Interviewer: An arginine stands out on this site, a positive charge on a helix lined with leucine, isoleucine and phenylalanine. It belongs to a UPF0033 domain-containing protein from Cyanophyceae, and the binder is a nanobody, numbered sequentially rather than by an antibody scheme.

The target sequence: MEARQPDQVLDLCGTPCPLNFIRCRLALETLASGQCLQVDLDPGEPEEMVVPGLRRDGHAVTVERLGPDRVRLLVICSGE

The starting nanobody: EVQLVESGGGLVQAGGSLRLSCVASGITIRNAYIAWYRQPPGNERDWVATIFRDELWYADSVKGRFTVSRDNAKNTLYLQMNSLEPEDTATYYCWDYKREIWGQGTLVTVSS

In silico complex, binder last:
């Protein structure tokens, strides 16, 4: 079986604020505590809204820069 | 079944004000992410504002002039539009993020 895949994947490159952030929140509502959402975003305003927003919601967020126009978030669901 | 019905559009002079309503059925509007969008004649739909519970987001072009509010007892969302400009002329829609459902729209015409 596949061991290290995220539980859900979103590609939100090109998606403006706040739609990108709300899409992440809606996806996380379908996940249990400890499950992982992978999100791709544009750097800049999208990253600067979404990352702090998800951390404020209580999720653990790791950021990996994939290139000049793409960042990848690994979001661990807090399970509220 | 979820429905969103906009009303309150009309003709108004520049500098004037107008309040739009979006009546929801099939959902509890307080627990939904709902947006206002607008479509100027001959153009794509533009995001205007979003509400979820006590969280609000506004497009830069309308900040300070437009205000979103909600009446939970009537399951209704409002868009108060002040200091209207001809560039605000559009059909205004409400939209449910989760279900991706649009209302029918209400036309606002701002004359110079």
């Amino acid at each position: 079986m596949e061991a290290r895949q995220p539980d859900q994947v979103l590609d939100l490159c090109g998606t403006p604020c706040p739609l990108n952030f709300i899409r992440c929140r809606l996806a996380l509502e379908t996940l249990a505590s400890g499950q992982c959402l992978q999100v791709d975003l544009d750097p800049g305003e999208p990253e600067e809204m979404v990352v702090p927003g998800l951390r404020r919601d209580g999720h653990a967020v790791t950021v990996e820069r994939l290139g000049p126009d793409r960042v990848r978030l690994l979001v661990i669901c807090s399970g509220e | 079944e979820v429905q969103l019905v906009e009303s309150g559009g009309g003709l108004v002079q520049a500098g004037g004000s107008l309040r739009l309503s979006c009546v929801a059925s099939g959902i509890t509007i307080r627990n939904a992410y709902i947006a206002w969008y607008r479509q100027p004649p001959g153009n794509e739909r533009d995001w205007v504002a979003t509400i979820f519970r006590d969280e609000l987001w506004y497009a830069d072009s309308v900040k300070g002039r437009f205000t979103v509010s909600r009446d939970n007892a009537k399951n209704t969302l409002y868009l108060q539009m002040n200091s209207l400009e001809p560039e605000d002329t559009a059909t205004y829609y409400c939209w449910d993020y989760k279900r991706e459902i649009w209302g029918q729209g209400t036309l606002v015409t701002v004359s110079s």

How do they meet?

Designer: Every structure and outcome here is computed, and none is measured. That arginine is the target's Arg25, which forms a salt bridge with the binder's Glu55 and a hydrogen bond with its Tyr33. The binder's Trp47 and Trp57 cover target Pro18, while its CDR3 loop reaches Leu19, Ile22 and Leu26. Each trial is compared with the incumbent, the best design so far.

Interviewer: The binder's Tyr33, in CDR1, also rests against the target's Ile22, Arg25 and Leu26. What happens with threonine in place of Tyr33?

Designer: The modelled interaction gets much weaker, and no reliable pose emerges. Threonine has a hydroxyl, but is probably too short to do the ring's work.

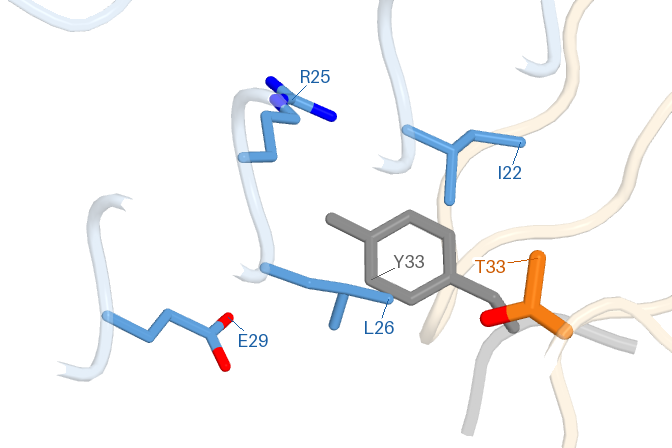
Threonine in place of Tyr33 near target Ile22, Arg25, Leu26 and Glu29, with the old side chain gray, the new one orange and target residues blue. These views use one predicted model apiece and draw its polar contacts as dashes; a bond that most other predictions lack is treated as absent in the text.

Interviewer: And glutamate in place of Tyr33, beside that same arginine?

Designer: It ranks far lower, with no dependable placement. An acid could pair with target Arg25, but likely suits the hydrophobic Ile22 and Leu26 poorly.

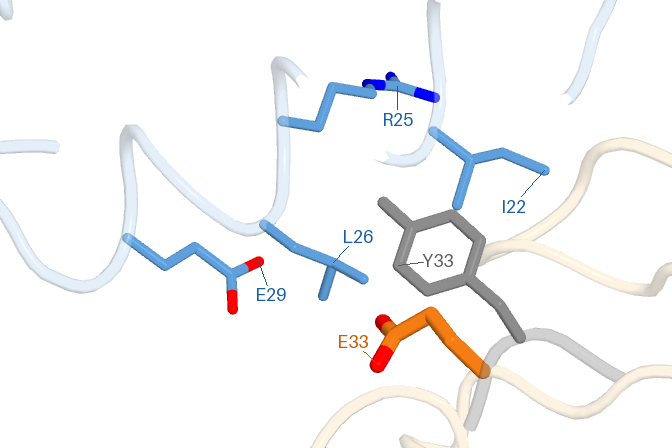
Glutamate in place of Tyr33, with target Ile22, Arg25 and Leu26.

Interviewer: What about leucine in place of Tyr33, facing those hydrophobic neighbors?

Designer: That is computed to be strongly unfavorable, and the pose is uncertain. Leucine lacks the flat ring and the hydroxyl, so hydrophobicity alone seems insufficient.

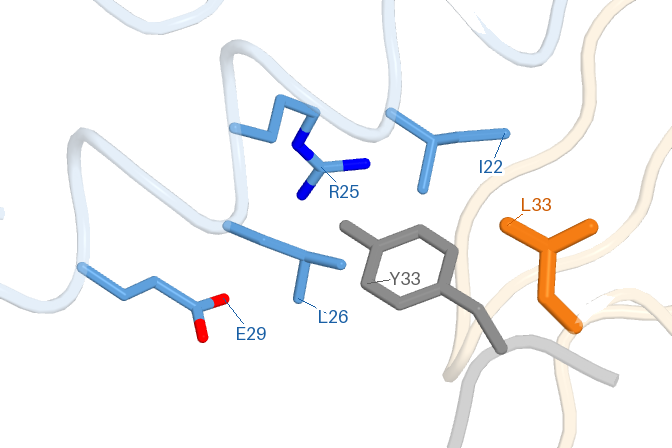
Leucine in place of Tyr33, with target Ile22, Arg25 and Leu26.

Interviewer: Then valine in place of Tyr33, at the same patch?

Designer: Valine ranks far lower too, with no settled pose. It presumably cannot span the helix face as tyrosine does.

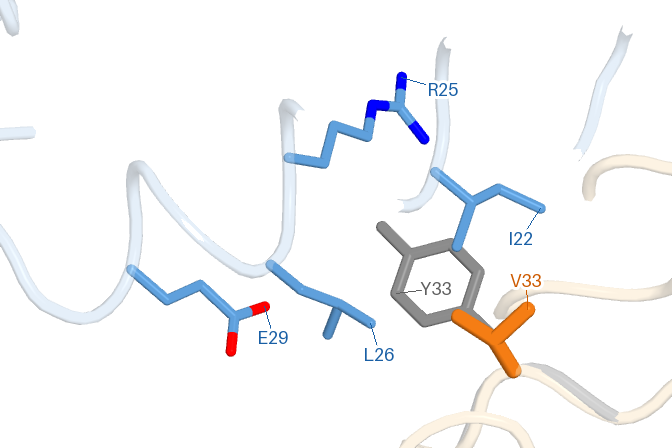
Valine in place of Tyr33, near target Ile22, Arg25 and Leu26.

Interviewer: In CDR3, the binder's Tyr97 lies against target Leu19 and Ile22. How does valine in place of Tyr97 fare?

Designer: The modelled interaction gets stronger, and this becomes the incumbent. Val97 keeps Ile22, gives up Leu19 and gains a backbone hydrogen bond with the target's Arg23. The binder's Tyr33 stops packing against Arg25 but still hydrogen-bonds to it. A compact side chain may let the loop sit more comfortably on the helix.

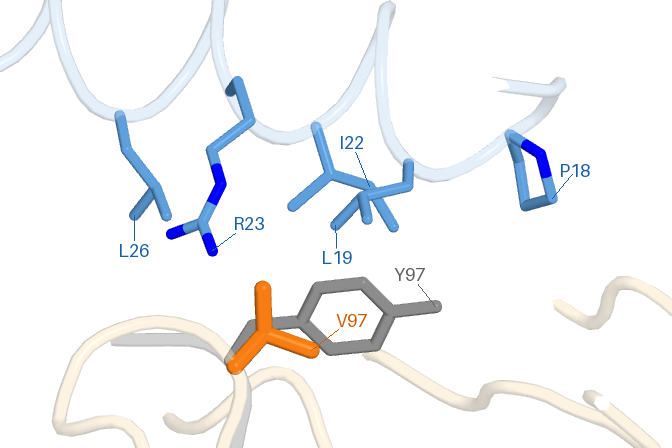
Valine in place of Tyr97, with target Leu19, Ile22 and Arg23.

Interviewer: This trial combines serine in place of Thr50, lysine in place of Glu55 and glycine in place of Lys98. On the target, the old residues graze Ile22, pair with Arg25 and lean on Leu26, respectively.

Designer: The combination ranks far lower and has no trustworthy pose. Lysine would put a positive charge beside Arg25, and glycine leaves no side chain for Leu26, but the blame cannot be divided.

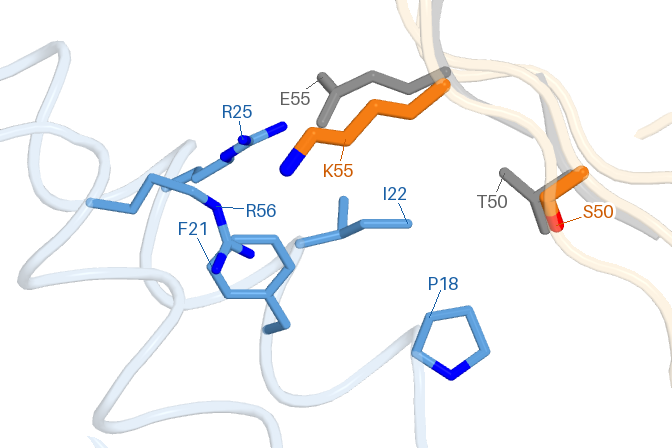
Lysine in place of Glu55 and serine in place of Thr50, near target Ile22 and Arg25.

Interviewer: The incumbent's Val97 touches target Ile22 and has that backbone bond with Arg23. What of glutamate in place of Val97?

Designer: It is computed to be highly unfavorable, leaving the binding geometry unresolved. Although Arg23 is close, burying a charge against Ile22 is probably costly.

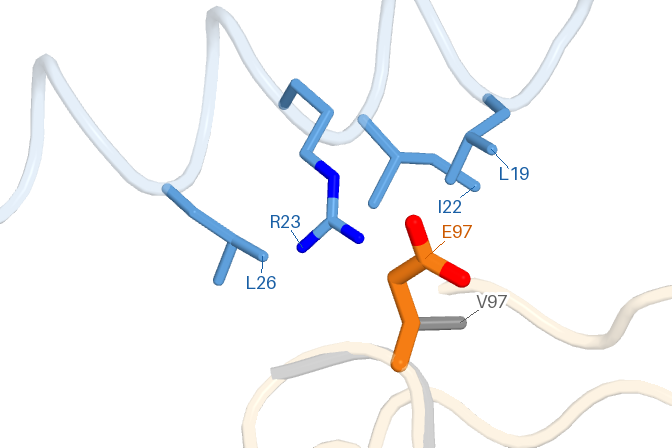
Glutamate in place of Val97, with target Leu19, Ile22 and Arg23.

Interviewer: Take threonine in place of Tyr33, aspartate in place of Phe52 and valine in place of Glu55. All three old residues meet target Arg25, Phe52 only lightly, and Tyr33 also covers Ile22 and Leu26.

Designer: The modelled interaction gets far weaker, with no credible pose. Both polar partners of Arg25 are replaced, and the aspartate evidently does not compensate. The threonine was very damaging alone in the starting design, so we learn little about the other two.

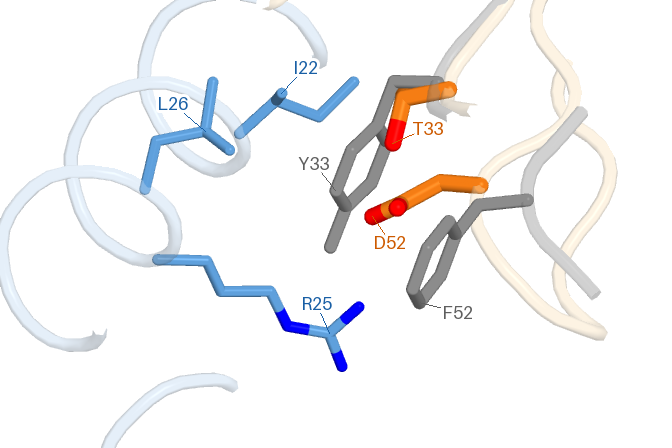
Threonine in place of Tyr33 and aspartate in place of Phe52, near target Ile22, Arg25 and Leu26.

Interviewer: Now serine in place of both Arg30 and Asn31, CDR1 residues without lasting target contacts, plus phenylalanine in place of Val97, which meets target Ile22 and Arg23.

Designer: This ranks much lower. The serines make no stable contact either. Phe97 reaches Leu19 and Ile22 and keeps the backbone bond, and the binder's Thr50 now presses on Ile22. However, binder Trp95 loses Leu19, and Lys98 loses Leu26. The ring may displace its neighbors, though this trial does not isolate it.

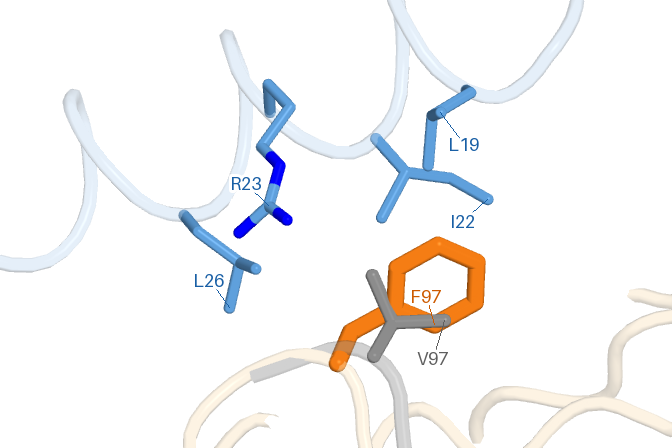
Phenylalanine in place of Val97, with target Leu19, Ile22, Arg23 and Leu26.

Interviewer: What does isoleucine in place of Tyr33 do? The tyrosine still covers target Ile22 and Leu26 and bonds to Arg25.

Designer: The modelled interaction gets much weaker. The nanobody adopts a different pose, with Ile33 against the target's Ala60 and Ile76. That suggests the original arrangement depends on the tyrosine.

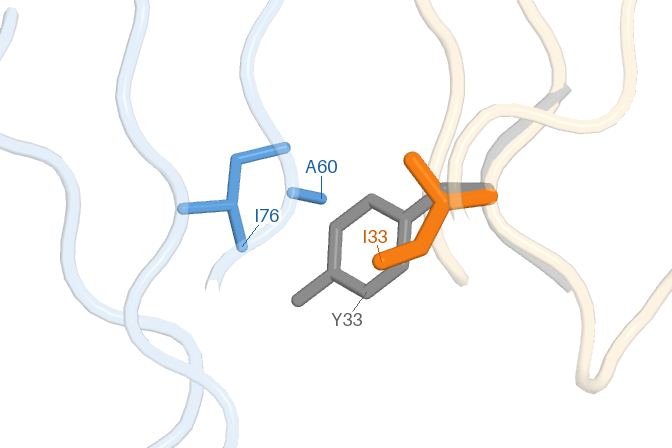
Isoleucine in place of Tyr33, with target Ala60 and Ile76.

Interviewer: Consider tyrosine in place of Phe52, isoleucine in place of Val97 and aspartate in place of Glu100. On the target, Phe52 brushes Arg25, Val97 meets Ile22 and Arg23, and Glu100 forms a salt bridge with Arg23.

Designer: Together they rank higher, and all three pass into the new incumbent. Tyr52 still only brushes Arg25. Ile97 touches both Leu19 and Ile22 but lacks the backbone bond, and Asp100 holds no steady contact. Meanwhile, the binder's Lys98 gains a salt bridge with target Glu29. Fuller hydrophobic packing and that new pair may outweigh the lost Arg23 bonds, but no single substitution can take the credit.

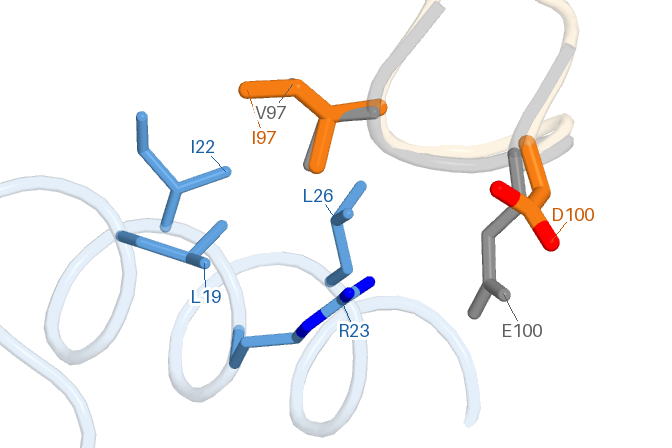
Isoleucine in place of Val97 and aspartate in place of Glu100, near target Leu19, Ile22 and Arg23.

Interviewer: How about methionine in place of Glu55, phenylalanine in place of Trp57 and leucine in place of Ile97? The old residues engage the target's Arg25, its Pro18 and Phe21, and its Leu19 and Ile22, respectively.

Designer: The set is computed to be very unfavorable, and no pose is convincing. It removes a charge pair and reshapes two hydrophobic contacts, any of which could matter.

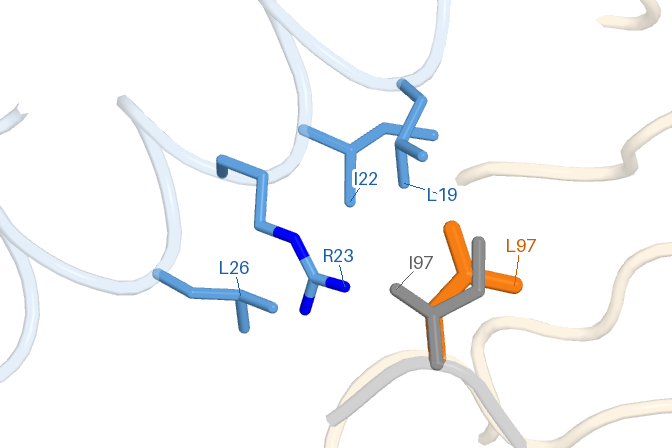
Leucine in place of Ile97, with target Leu19, Ile22 and Arg23.

Interviewer: The binder's Lys98 now lies along target Leu26 and pairs with Glu29. What follows from isoleucine in place of Lys98?

Designer: The design ranks far lower and lacks a reliable pose. Isoleucine could suit Leu26, but offers Glu29 nothing. Lysine probably serves both, with its carbon chain and charged tip.

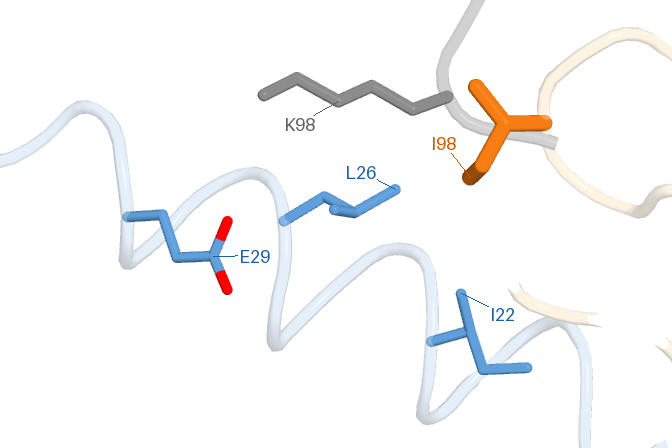
Isoleucine in place of Lys98, with target Ile22, Leu26 and Glu29.

Interviewer: And phenylalanine in place of Ile97, against target Leu19 and Ile22, on its own?

Designer: The modelled interaction gets much weaker, and the placement is doubtful. Given the earlier tyrosine and phenylalanine results, this spot seems to prefer a branched aliphatic side chain to a ring.

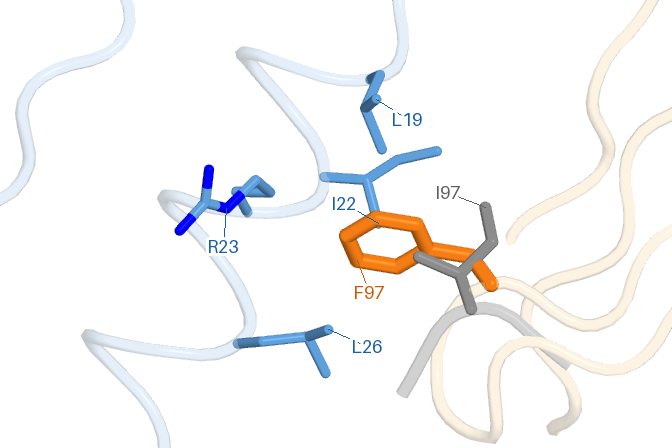
Phenylalanine in place of Ile97, with target Leu19, Ile22 and Arg23.

Interviewer: The binder's Trp57, in CDR2, covers target Pro18 and Phe21. What about phenylalanine in place of Trp57 alone?

Designer: It ranks far lower, without a well-defined pose. Tryptophan's larger ring system is probably needed to cover both. This substitution could also be enough to explain the earlier triple that included it.

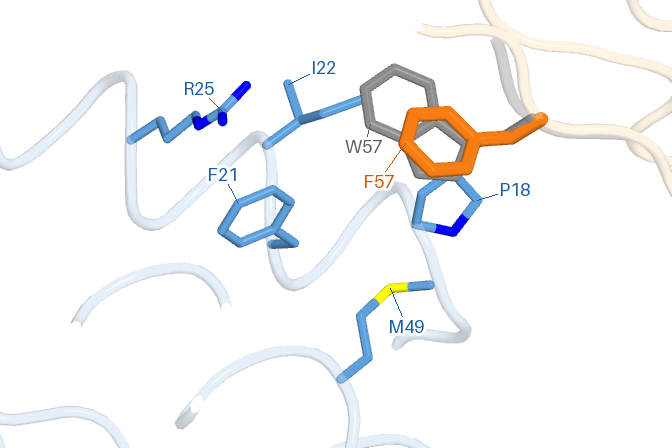
Phenylalanine in place of Trp57, near target Pro18, Phe21 and Met49.

Interviewer: What comes of alanine in place of Glu55, the CDR2 salt-bridge partner of target Arg25?

Designer: The modelled interaction gets weaker, though less drastically. The pose changes, and Ala55 lands against the target's Arg4. The salt bridge likely helps hold the nanobody on the helix.

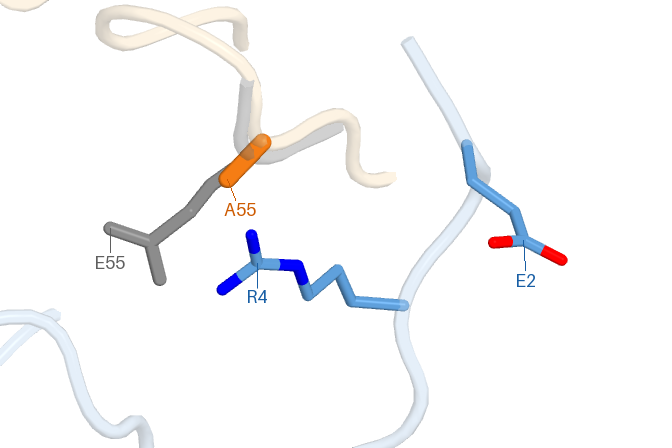
Alanine in place of Glu55, with target Glu2 and Arg4.

Interviewer: And asparagine in place of Lys98, which contacts target Leu26 and Glu29?

Designer: That is computed to be strongly unfavorable. Asn98 still touches Leu26, but the salt bridge is gone. As with isoleucine, the loss of a long, positive side chain is the likely cause.

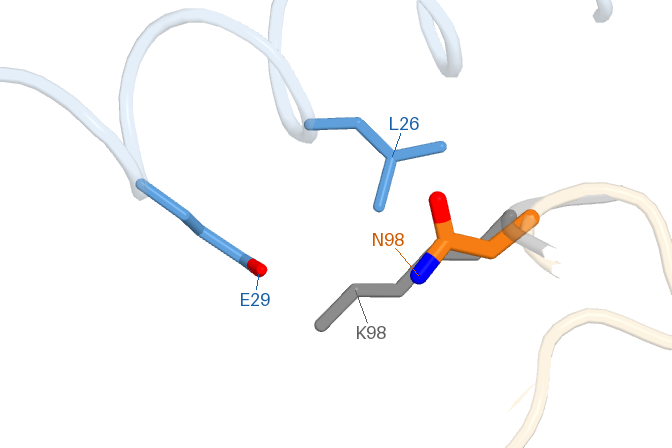
Asparagine in place of Lys98, with target Leu26 and Glu29.

Interviewer: How does leucine in place of Tyr33 fare in this incumbent, where the tyrosine meets target Ile22, Leu26 and Arg25?

Designer: It ranks far lower, again with no dependable pose. The substitutions elsewhere apparently have not relieved the need for tyrosine.

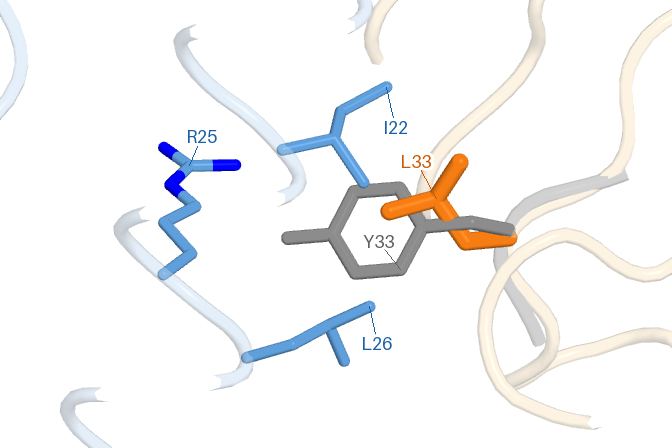
Leucine in place of Tyr33, near target Ile22, Arg25 and Leu26.

Interviewer: What about methionine in place of Tyr52, a CDR2 residue that only skims target Arg25?

Designer: The modelled interaction gets far weaker, and the pose is unresolved. So light a contact does not explain that. Since phenylalanine also serves here, a ring may support the loop's shape.

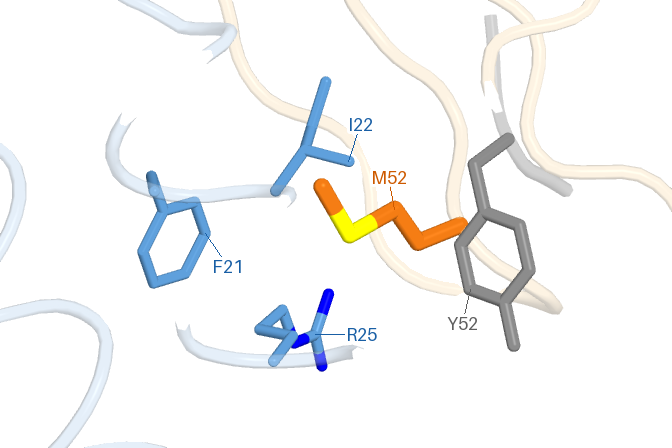
Methionine in place of Tyr52, with target Phe21, Ile22 and Arg25.

Interviewer: Which design comes out best overall?

Designer: The one with tyrosine in place of Phe52, isoleucine in place of Tyr97 and aspartate in place of Glu100. It ranks far higher than the start, and its interface is predicted with confidence.

Its sequence: EVQLVESGGGLVQAGGSLRLSCVASGITIRNAYIAWYRQPPGNERDWVATIYRDELWYADSVKGRFTVSRDNAKNTLYLQMNSLEPEDTATYYCWDIKRDIWGQGTLVTVSS

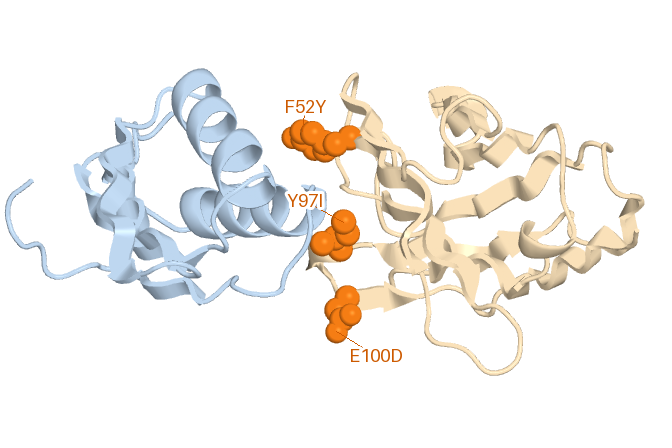
The final complex, with the target pale blue, the binder pale orange and side chains that differ from the start as orange spheres.

Interviewer: So what does this target want from a binder?

Designer: The predictions favor hydrophobic cover along the helix, flanked by matched charges. The binder's Tyr33 lies over target Ile22 and Leu26 and hydrogen-bonds to Arg25, which also wants the acid of binder Glu55. Binder Trp57 supplies a broad ring for target Pro18 and Phe21. Trp47 and Trp95 add cover for target Pro18 and Leu19, though neither is tested by substitution.

At binder position 97, the predictions favor isoleucine or valine against the target's Leu19 and Ile22 patch. At 98 they favor lysine, spanning target Leu26 and Glu29, and at 52 an aromatic ring. They argue against shorter, non-aromatic residues at 33, a smaller ring at 57, a ring or an acid at 97, and removing the charge at 55 or 98.